# Binding the A10/I11 and T69/A72/A73 surface of a DUF3168 domain protein

I11 stands out on this site: it is a large, greasy side chain on a surface otherwise made mostly of small residues. Beside it lie A9 and A10, and a second helix presents S65, T66, E68, T69, A72, A73 and A76. S2, R26, T27 and T61 sit around the edges. The target is a DUF3168 domain-containing protein, and the binder is an 84-residue minibinder that meets it mainly through its β-strands.

All structures and binding outcomes here were computed, not measured.

Target sequence: MSNINEILAAILPTERVIYTGKDKPRTYCTFQRVLENAALSADDTEKQAQITYRVTLFSKTDYESTLETIKAALVAAGFYINAVEGEDYETDTGYYKIPITVQTIKS

Starting binder sequence: SLKIKDVNITIELKDGKKKKVIARALYWLDKRTGEYVLALLILFDENKEPIGHVAKIIKDKNLYEAIKKALREAAKKYGFKVNV

Here is the predicted structure of the unmutated complex.
């Protein structure tokens, strides 16, 4: 399974947790692990863990195409899209923020 | 593991204008069948902004043939012409 950073970085500038670049791009995202919990398969001799990530899309411009591409890429890589949360707007910076909760199985 | 291949292409819009795009394929090789499995094609404009995608499993023993199939799907989806 591909690393979530590799998948997101194939689409747009991406950093773990907080963007630390000198100048923030017009559109970028962050990702962070927010929860790991146990998942047990009846046919599995090893315990499995479910990892939940929060991906946050930041954009100063129309973000709809980028959002749909992020969703499609994560699904193609085997992640489950739990939720795309409502947009928010940071008045101080001028960015829209769109949080996305996704899950995968750690093996 | 998932692999990436970029192809630079020129598309023709409905009005006849030409536009340069980058087509990025996200794919893997199915070692059991010897087929490339393209899971996603992303189209980027000159500013590297995503302007479209094709999220369809496309298989071919030749990676470039799978990409061509995905580009033809994109052409139908977005209404442009591409010579592939």
């Amino acid at each position: 399974m591909s690393n979530i950073n590799e998948i997101l970085a194939a689409i747009l500038p991406t950093e773990r947790v907080i963007y630390t670049g000198k100048d923030k791009p017009r559109t970028y995202c962050t990702f962070q692990r927010v929860l790991e919990n146990a998942a047990l398969s009846a046919d599995d001799t090893e315990k499995q863990a479910q990892i939940t990530y929060r991906v946050t899309l930041f954009s100063k411009t129309d973000y709809e195409s980028t959002l749909e591409t992020i969703k499609a890429a994560l699904v193609a890589a085997g992640f489950y899209i739990n939720a795309v949360e409502g947009e928010d707007y940071e008045t101080d910076t001028g960015y829209y923020k769109i949080p996305i909760t996704v899950q995968t199985i750690k093996s | 593991s998932l692999k990436i291949k970029d192809v630079n292409i020129t598309i023709e819009l409905k009005d006849g204008k030409k536009k340069k795009v980058i087509a990025r394929a996200l794919y893997w090789l199915d070692k059991r069948t010897g087929e490339y499995v393209l899971a996603l094609l992303i189209l980027f404009d000159e500013n590297k902004e995503p302007i479209g995608h094709v999220a369809k499993i496309i298989k071919d023993k030749n990676l470039y043939e799978a990409i061509k199939k995905a580009l033809r799907e994109a052409a139908k989806k977005y209404g442009f012409k591409v010579n592939v």

In the starting model, the binder's L2, R24, L40, I42, F44, P50 and H53 made the main contacts. Each variant below carried one edit to the reference, meaning the best design so far. A variant became the new reference only if it was predicted to bind better.

## 1. I51L

Binder residue I51, in strand 4, had only a marginal contact with target S65. The edit kept the side chain hydrophobic and about the same size, but moved its branch point.

So here's the deal with the I51L variant: it was predicted to bind the target worse, and the reference stayed as it was. The model gave no reliable placement for L51 against the target. So slight a contact does not explain the loss; a poorer fit of leucine's shape within the strand is one possible inference.

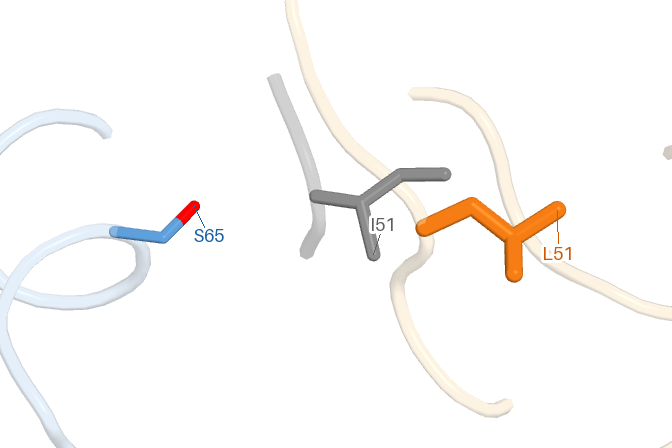
Close-up of I51L with target S65; the old side chain is gray, the new one orange and the target residue blue. Throughout, dashed lines are the polar contacts of just the one model drawn; only those that persist from model to model count as bonds in the text.

## 2. F44M

F44, in binder strand 3, packed on target I11. The edit replaced its aromatic ring with methionine's flexible, unbranched chain.

When F44M was introduced, the complex with the target was predicted to be weaker. The starting design remained the reference. No dependable contacts could be read for M44, but the loss of the flat, rigid ring against I11 probably contributed.

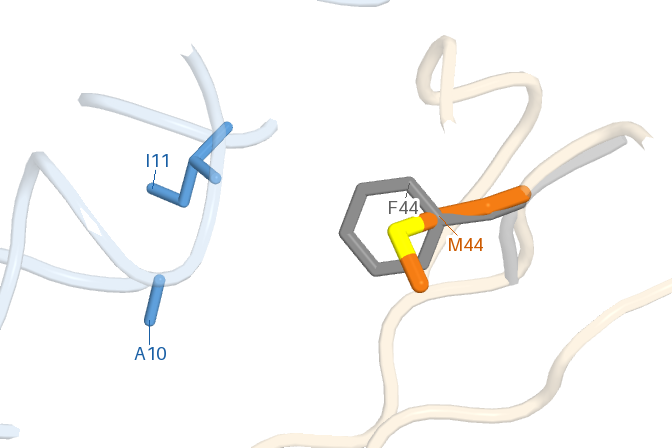
Close-up of F44M with target residues A10 and I11.

## 3. L2P

L2, in binder strand 1, touched target S2 in two ways: its backbone hydrogen-bonded to S2, and its side chain packed there. The edit put proline at this position.

Within the binder, the L2P change was not predicted to alter affinity for the target appreciably, so it was not carried forward. P2 packed on target I7 instead, and the hydrogen bond to S2 was gone. The new contact may have made up for the old ones, or neither may matter much at this edge.

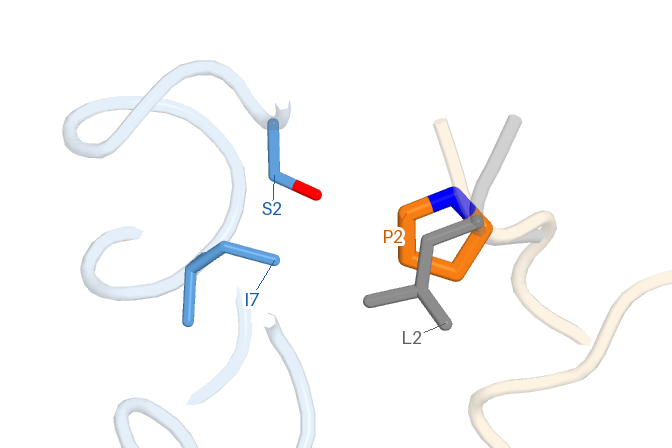
Close-up of L2P with target residues S2 and I7.

## 4. F44V

This variant returned to F44 and its packing on target I11. Valine is also hydrophobic, but much smaller than phenylalanine and without a ring.

F44V was predicted to rank below the reference, which was kept. The modelled complex was too uncertain to show what V44 touched. The likely reason is lost size and aromatic surface beside I11, which would also fit the F44M result.

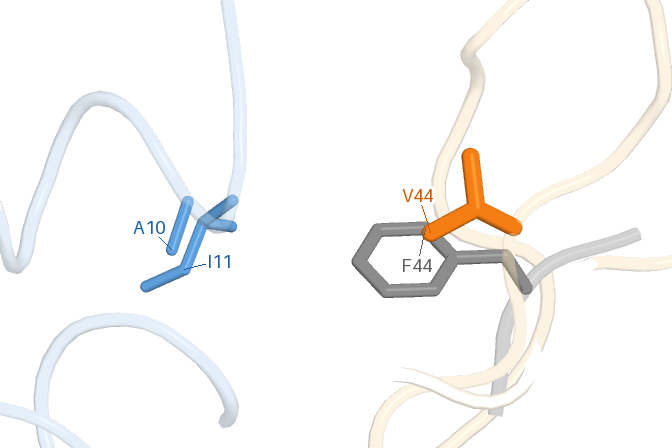
Close-up of F44V with target residues A10 and I11.

## 5. E49V

E49 sat in the loop before binder strand 4, lightly touching target T27 and T66. The edit exchanged a negatively charged side chain for a small hydrophobic one.

The E49V change seemed to do nothing to predicted binding, and the reference did not change. V49 had no lasting contact with the target, and neighboring P50 no longer packed on T66. Since E49 had contributed little contact here, little was probably at stake.

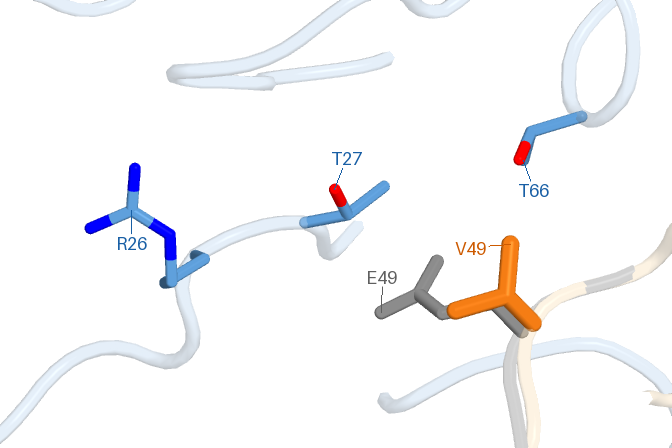
Close-up of E49V with target residues R26, T27 and T66.

## 6. R24A

R24, in binder strand 2, packed on target A10, and its side chain hydrogen-bonded to the A10 backbone. Alanine removed nearly all of that side chain.

With R24A in place, the target was predicted to be engaged worse than by the reference, so R24 stayed. The model did not commit to a position for A24. Alanine is too short and nonpolar to replace arginine's hydrogen bond, which probably explains at least part of the loss.

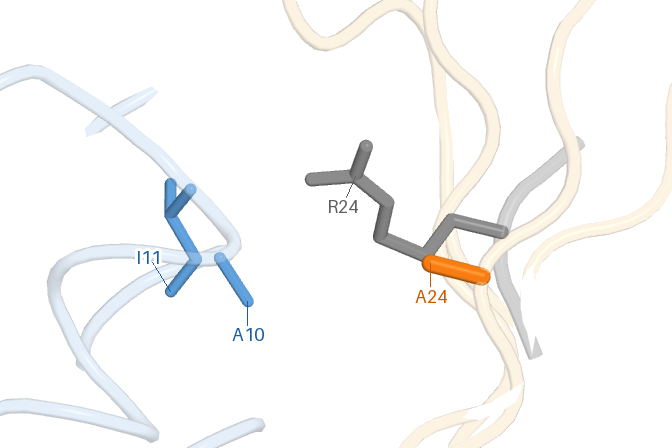
Close-up of R24A with target residues A10 and I11.

## 7. P50G

P50, in the loop leading into binder strand 4, packed on target T66 and T69 while its backbone hydrogen-bonded to S65. Glycine took away the side chain altogether.

So here's the deal with the P50G variant: predicted binding was worse, and P50 was retained. The contacts of G50 could not be assigned with confidence. With no side chain, glycine could not supply the packing on the two threonines, a plausible cause of the drop.

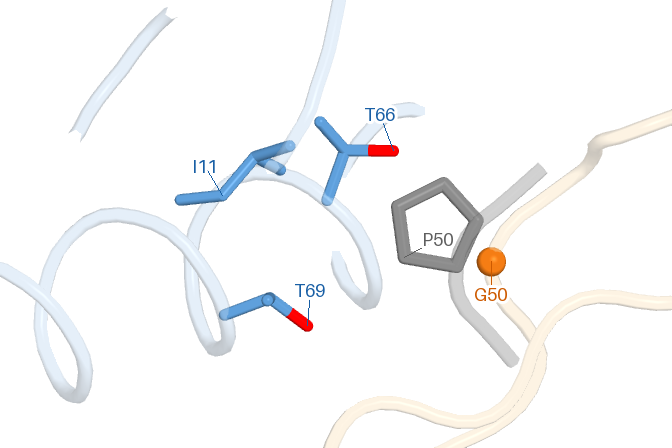
Close-up of P50G with target residues I11, T66 and T69.

## 8. L40K

L40, in binder strand 3, packed on target A72 and A73. The edit placed a long, positively charged side chain against these small, nonpolar residues.

When L40K was introduced, the complex was predicted to be far weaker, and the edit was dropped. No trustworthy arrangement emerged for K40. A likely reason is the cost of placing a charge against alanines that offer it no partner.

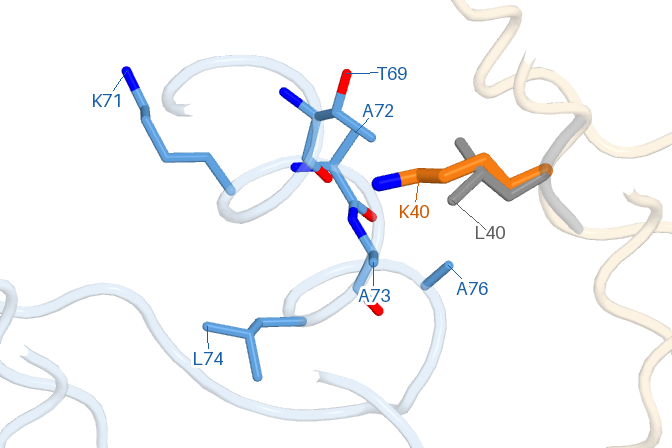
Close-up of L40K, with the variant laid onto the earlier design's pose, and target residues T69, K71, A72, A73, L74 and A76.

## 9. L40V

The same contact with A72 and A73 was at issue here, but valine kept the position hydrophobic while making it smaller.

Within the binder, the L40V change left predicted affinity for the target about the same. The reference therefore still had L40. V40 packed on A72 alone. Elsewhere, binder A39 gained packing on A76, while L2 lost its packing on S2 and R24 its packing on A10. These gains and losses may have roughly balanced.

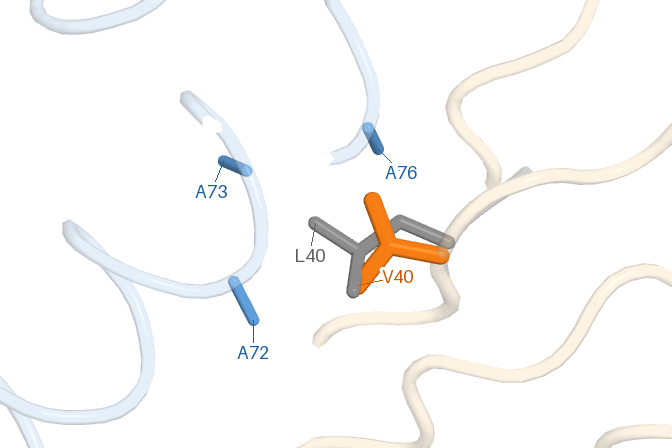
Close-up of L40V with target residues A72, A73 and A76.

## 10. L2M

L2 still held target S2 through a backbone hydrogen bond and side-chain packing. The edit replaced it with methionine, another hydrophobic residue of similar size.

L2M was predicted to be level with the reference, and L2 was kept. M2 preserved both contacts with S2. So conservative a change in size and polarity probably left little to gain or lose.

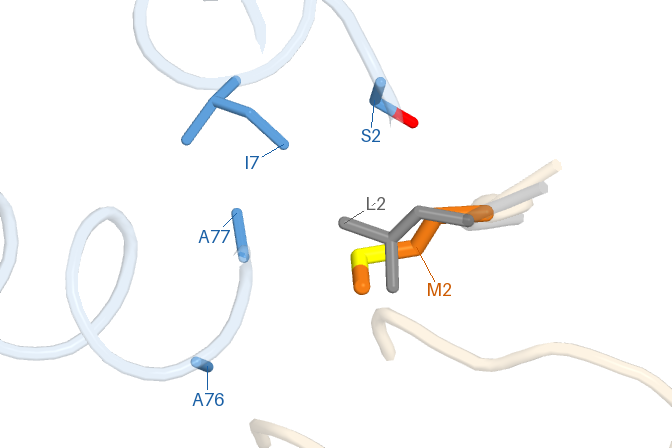
Close-up of L2M with target residues S2, I7, A76 and A77.

## 11. R24Y

R24 was again the residue replaced, with its packing and side-chain hydrogen bond at target A10. Tyrosine is large and has a polar hydroxyl, but it lacks arginine's positive charge and flexible chain.

The R24Y change seemed to hurt predicted binding, and the reference was unchanged. The prediction left the placement of Y24 unresolved. Bulk and a hydroxyl apparently did not substitute for arginine's long, polar side chain.

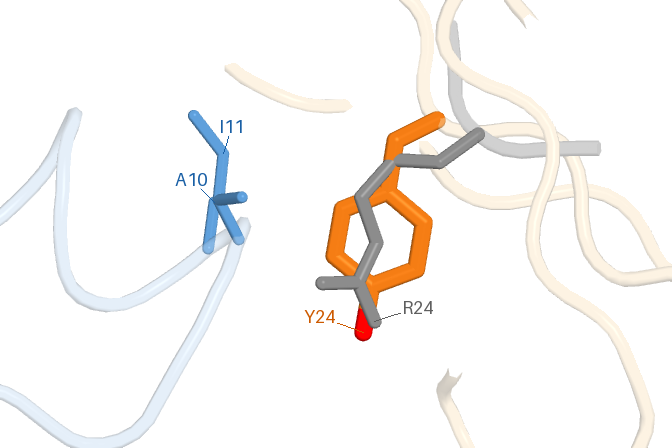
Close-up of R24Y with target residues A10 and I11.

## 12. F44H

Here the ring of F44, packed on target I11, gave way to histidine's smaller and more polar ring.

With F44H in place, the target was predicted to be engaged worse than by the reference, so F44 remained. H44 had no contacts that could be relied on. Histidine is aromatic too, so the likely problem was its polarity or smaller size next to greasy I11.

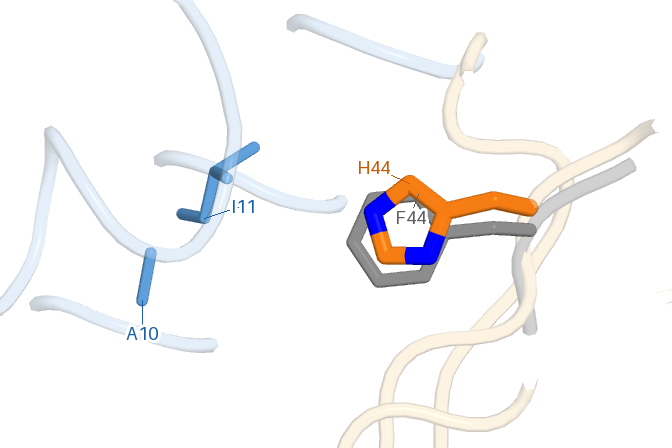
Close-up of F44H with target residues A10 and I11.

## 13. P50V

P50 still packed on target T66 and T69, with its backbone hydrogen-bonded to S65. Valine brought a branched hydrophobic side chain without proline's ring.

So here's the deal with the P50V variant: it was predicted to bind the target far better, and it became the new reference. V50 packed on S65, T66 and T69. The backbone hydrogen bond to S65 was no longer seen, and R24 lost its packing on A10. Broader side-chain packing may have outweighed those losses.

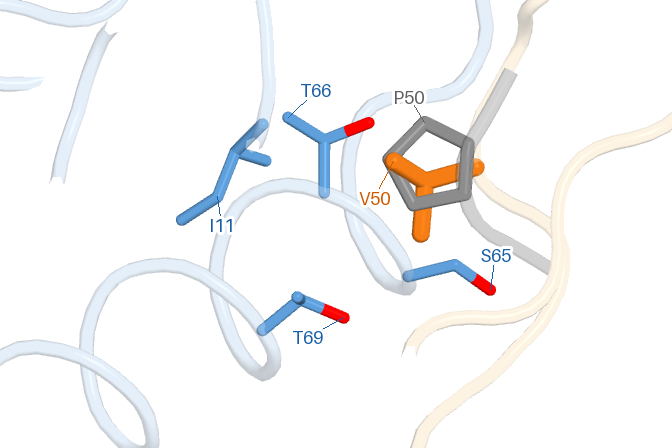
Close-up of P50V with target residues I11, S65, T66 and T69.

## 14. L29K

L29, in binder strand 2, had no lasting contact with the target in the V50 reference. The edit changed a hydrophobic side chain to a charged one.

When L29K was introduced, the predicted complex was essentially no different. The V50 design stayed in place. K29 made no lasting contact either, which fits a position away from the interface.

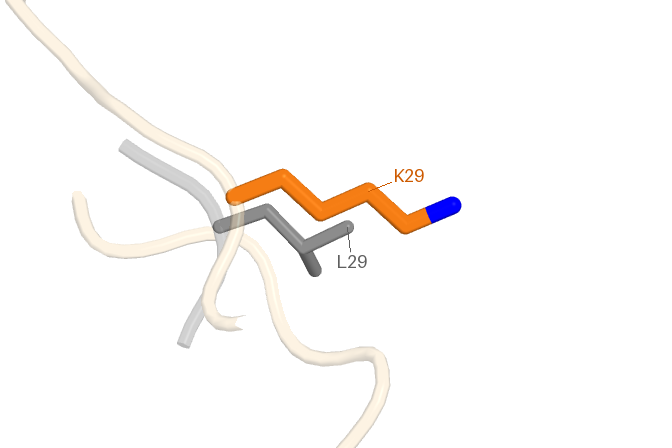
Close-up of L29K, where no target residue is close enough to be drawn.

## 15. L40F

In the V50 reference, L40 packed on target A73. Phenylalanine offered a larger, aromatic surface at the same place.

Within the binder, the L40F change was predicted to increase affinity for the target by a large margin. The reference now carried both V50 and F40. F40 packed on T69, A72 and A73. The broad ring probably covered more of this small-residue surface than leucine had.

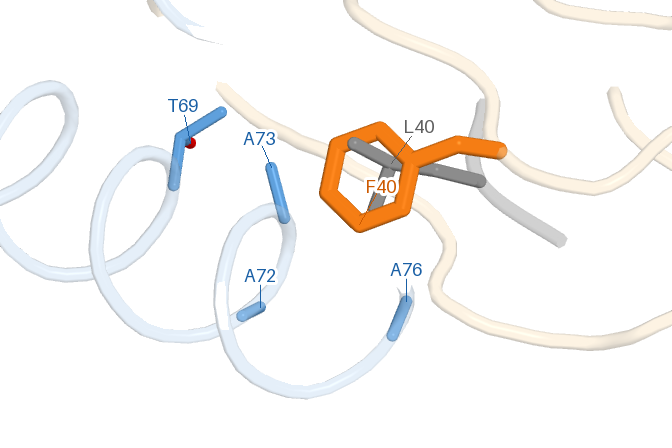
Close-up of L40F with target residues T69, A72, A73 and A76.

## 16. I4M

I4, in binder strand 1, only grazed target A10. The edit swapped its branched side chain for a longer, more flexible one.

I4M was predicted to rank level with the reference, which kept I4. M4 packed on A10, and binder I42 gained packing there as well. The added contacts brought no clear predicted benefit, and the contacts alone do not say why.

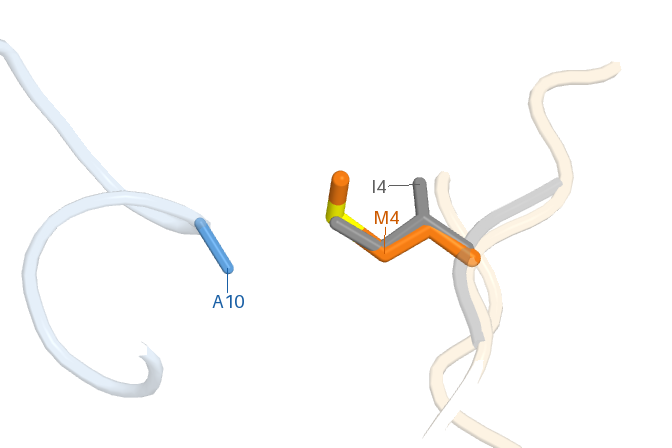
Close-up of I4M with target residue A10.

## 17. R24W

In the current reference, the side chain of R24 still hydrogen-bonded to the backbone of target A10. Tryptophan replaced it with a large, rigid and mostly hydrophobic ring system.

The R24W change seemed to hurt predicted binding badly, and R24 was retained. W24 could not be placed with confidence. Its rigid bulk and the loss of arginine's polar reach are the likely problems.

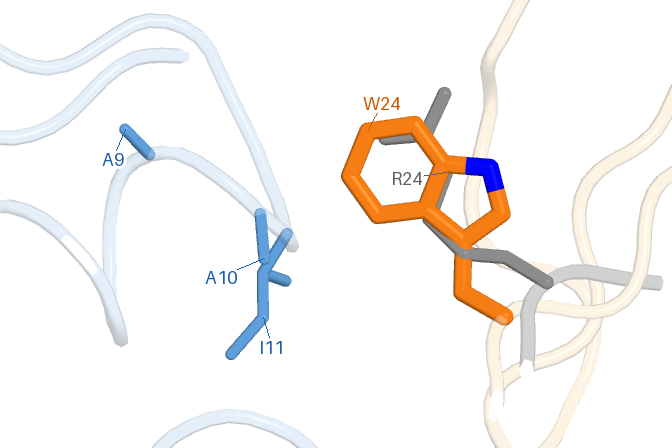
Close-up of R24W with target residues A9, A10 and I11.

## 18. H53E

H53, in binder strand 4, packed on target E68, T69 and A72 and also hydrogen-bonded to T69. The edit introduced a negative charge.

With H53E in place, the target was predicted to be engaged far worse than by the reference, so H53 stayed. The contacts of E53 remained unclear in the model. Repulsion between E53 and the target's own negatively charged E68 is a reasonable inference.

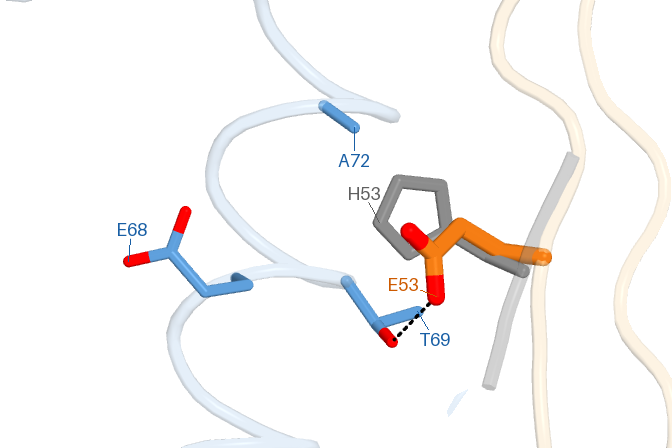
Close-up of H53E with target residues E68, T69 and A72.

## 19. F40V

F40 packed on target T69, A72 and A73. Valine kept the position hydrophobic but removed the ring and much of the size.

So here's the deal with the F40V variant: it was predicted to bind worse, and F40 was kept. V40 made only faint contact with A72, A73 and A76. L2 regained its backbone hydrogen bond to S2 and I4 packed on A10, but L26 lost its packing on A10 and I42 its packing on I11. Valine was probably too small to replace the ring's coverage.

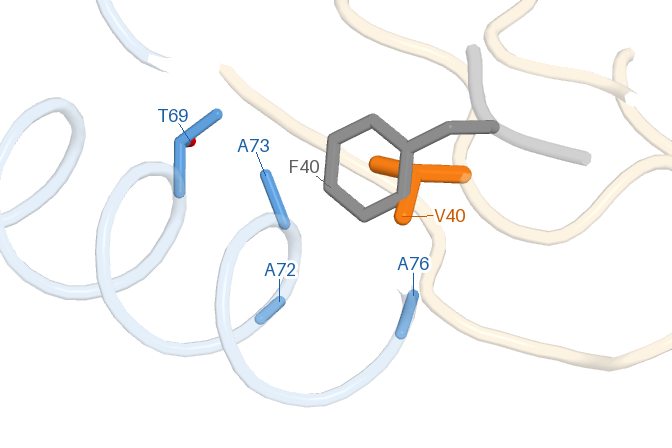
Close-up of F40V with target residues T69, A72, A73 and A76.

## The best design

The best predicted design combined P50V and L40F, and its binding was predicted to be far better than that of the starting design.

Final binder sequence: SLKIKDVNITIELKDGKKKKVIARALYWLDKRTGEYVLAFLILFDENKEVIGHVAKIIKDKNLYEAIKKALREAAKKYGFKVNV

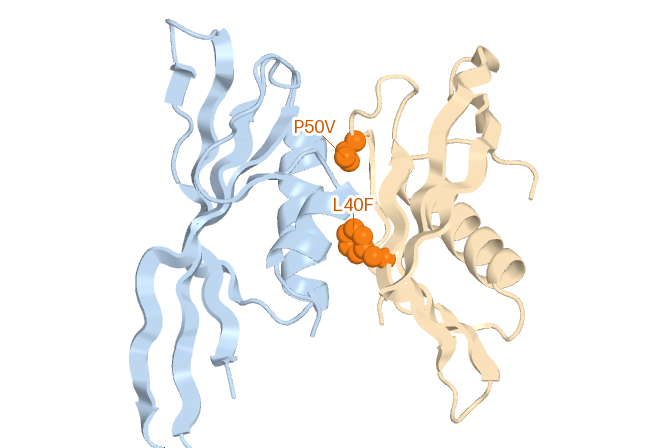
The whole final complex, with the target pale blue, the binder pale orange, and the side chains that differ from the start, F40 and V50, as orange spheres.

## What this target wants from a binder

The predictions favor broad hydrophobic packing over the small residues of the target's second helix, with a few well-placed polar contacts around it.

Position 40 faces T69, A72 and A73, and the predictions favor phenylalanine there. Leucine and valine were about equal in the starting design, but once V50 was present, phenylalanine was predicted to be better than either. Lysine should be avoided. At position 50, valine's packing on S65, T66 and T69 was favored over proline, while side-chain-free glycine was worse.

Position 44 favors phenylalanine against I11; methionine, valine and histidine were all predicted to be worse. Position 24 favors arginine, whose side chain reaches the backbone of A10. Alanine, tyrosine and tryptophan all fell short. At position 53, histidine suits E68, T69 and A72, and a negative charge beside E68 is best avoided. Isoleucine was also favored over leucine at position 51, though its contacts do not show why.

Positions 2, 4 and 29 tolerated the edits tried. So did position 49, but E49 hydrogen-bonds to T27 in the final model, and its replacement was tested only before that contact appeared. Extra contacts at the edge, as with I4M, did not by themselves predict better binding.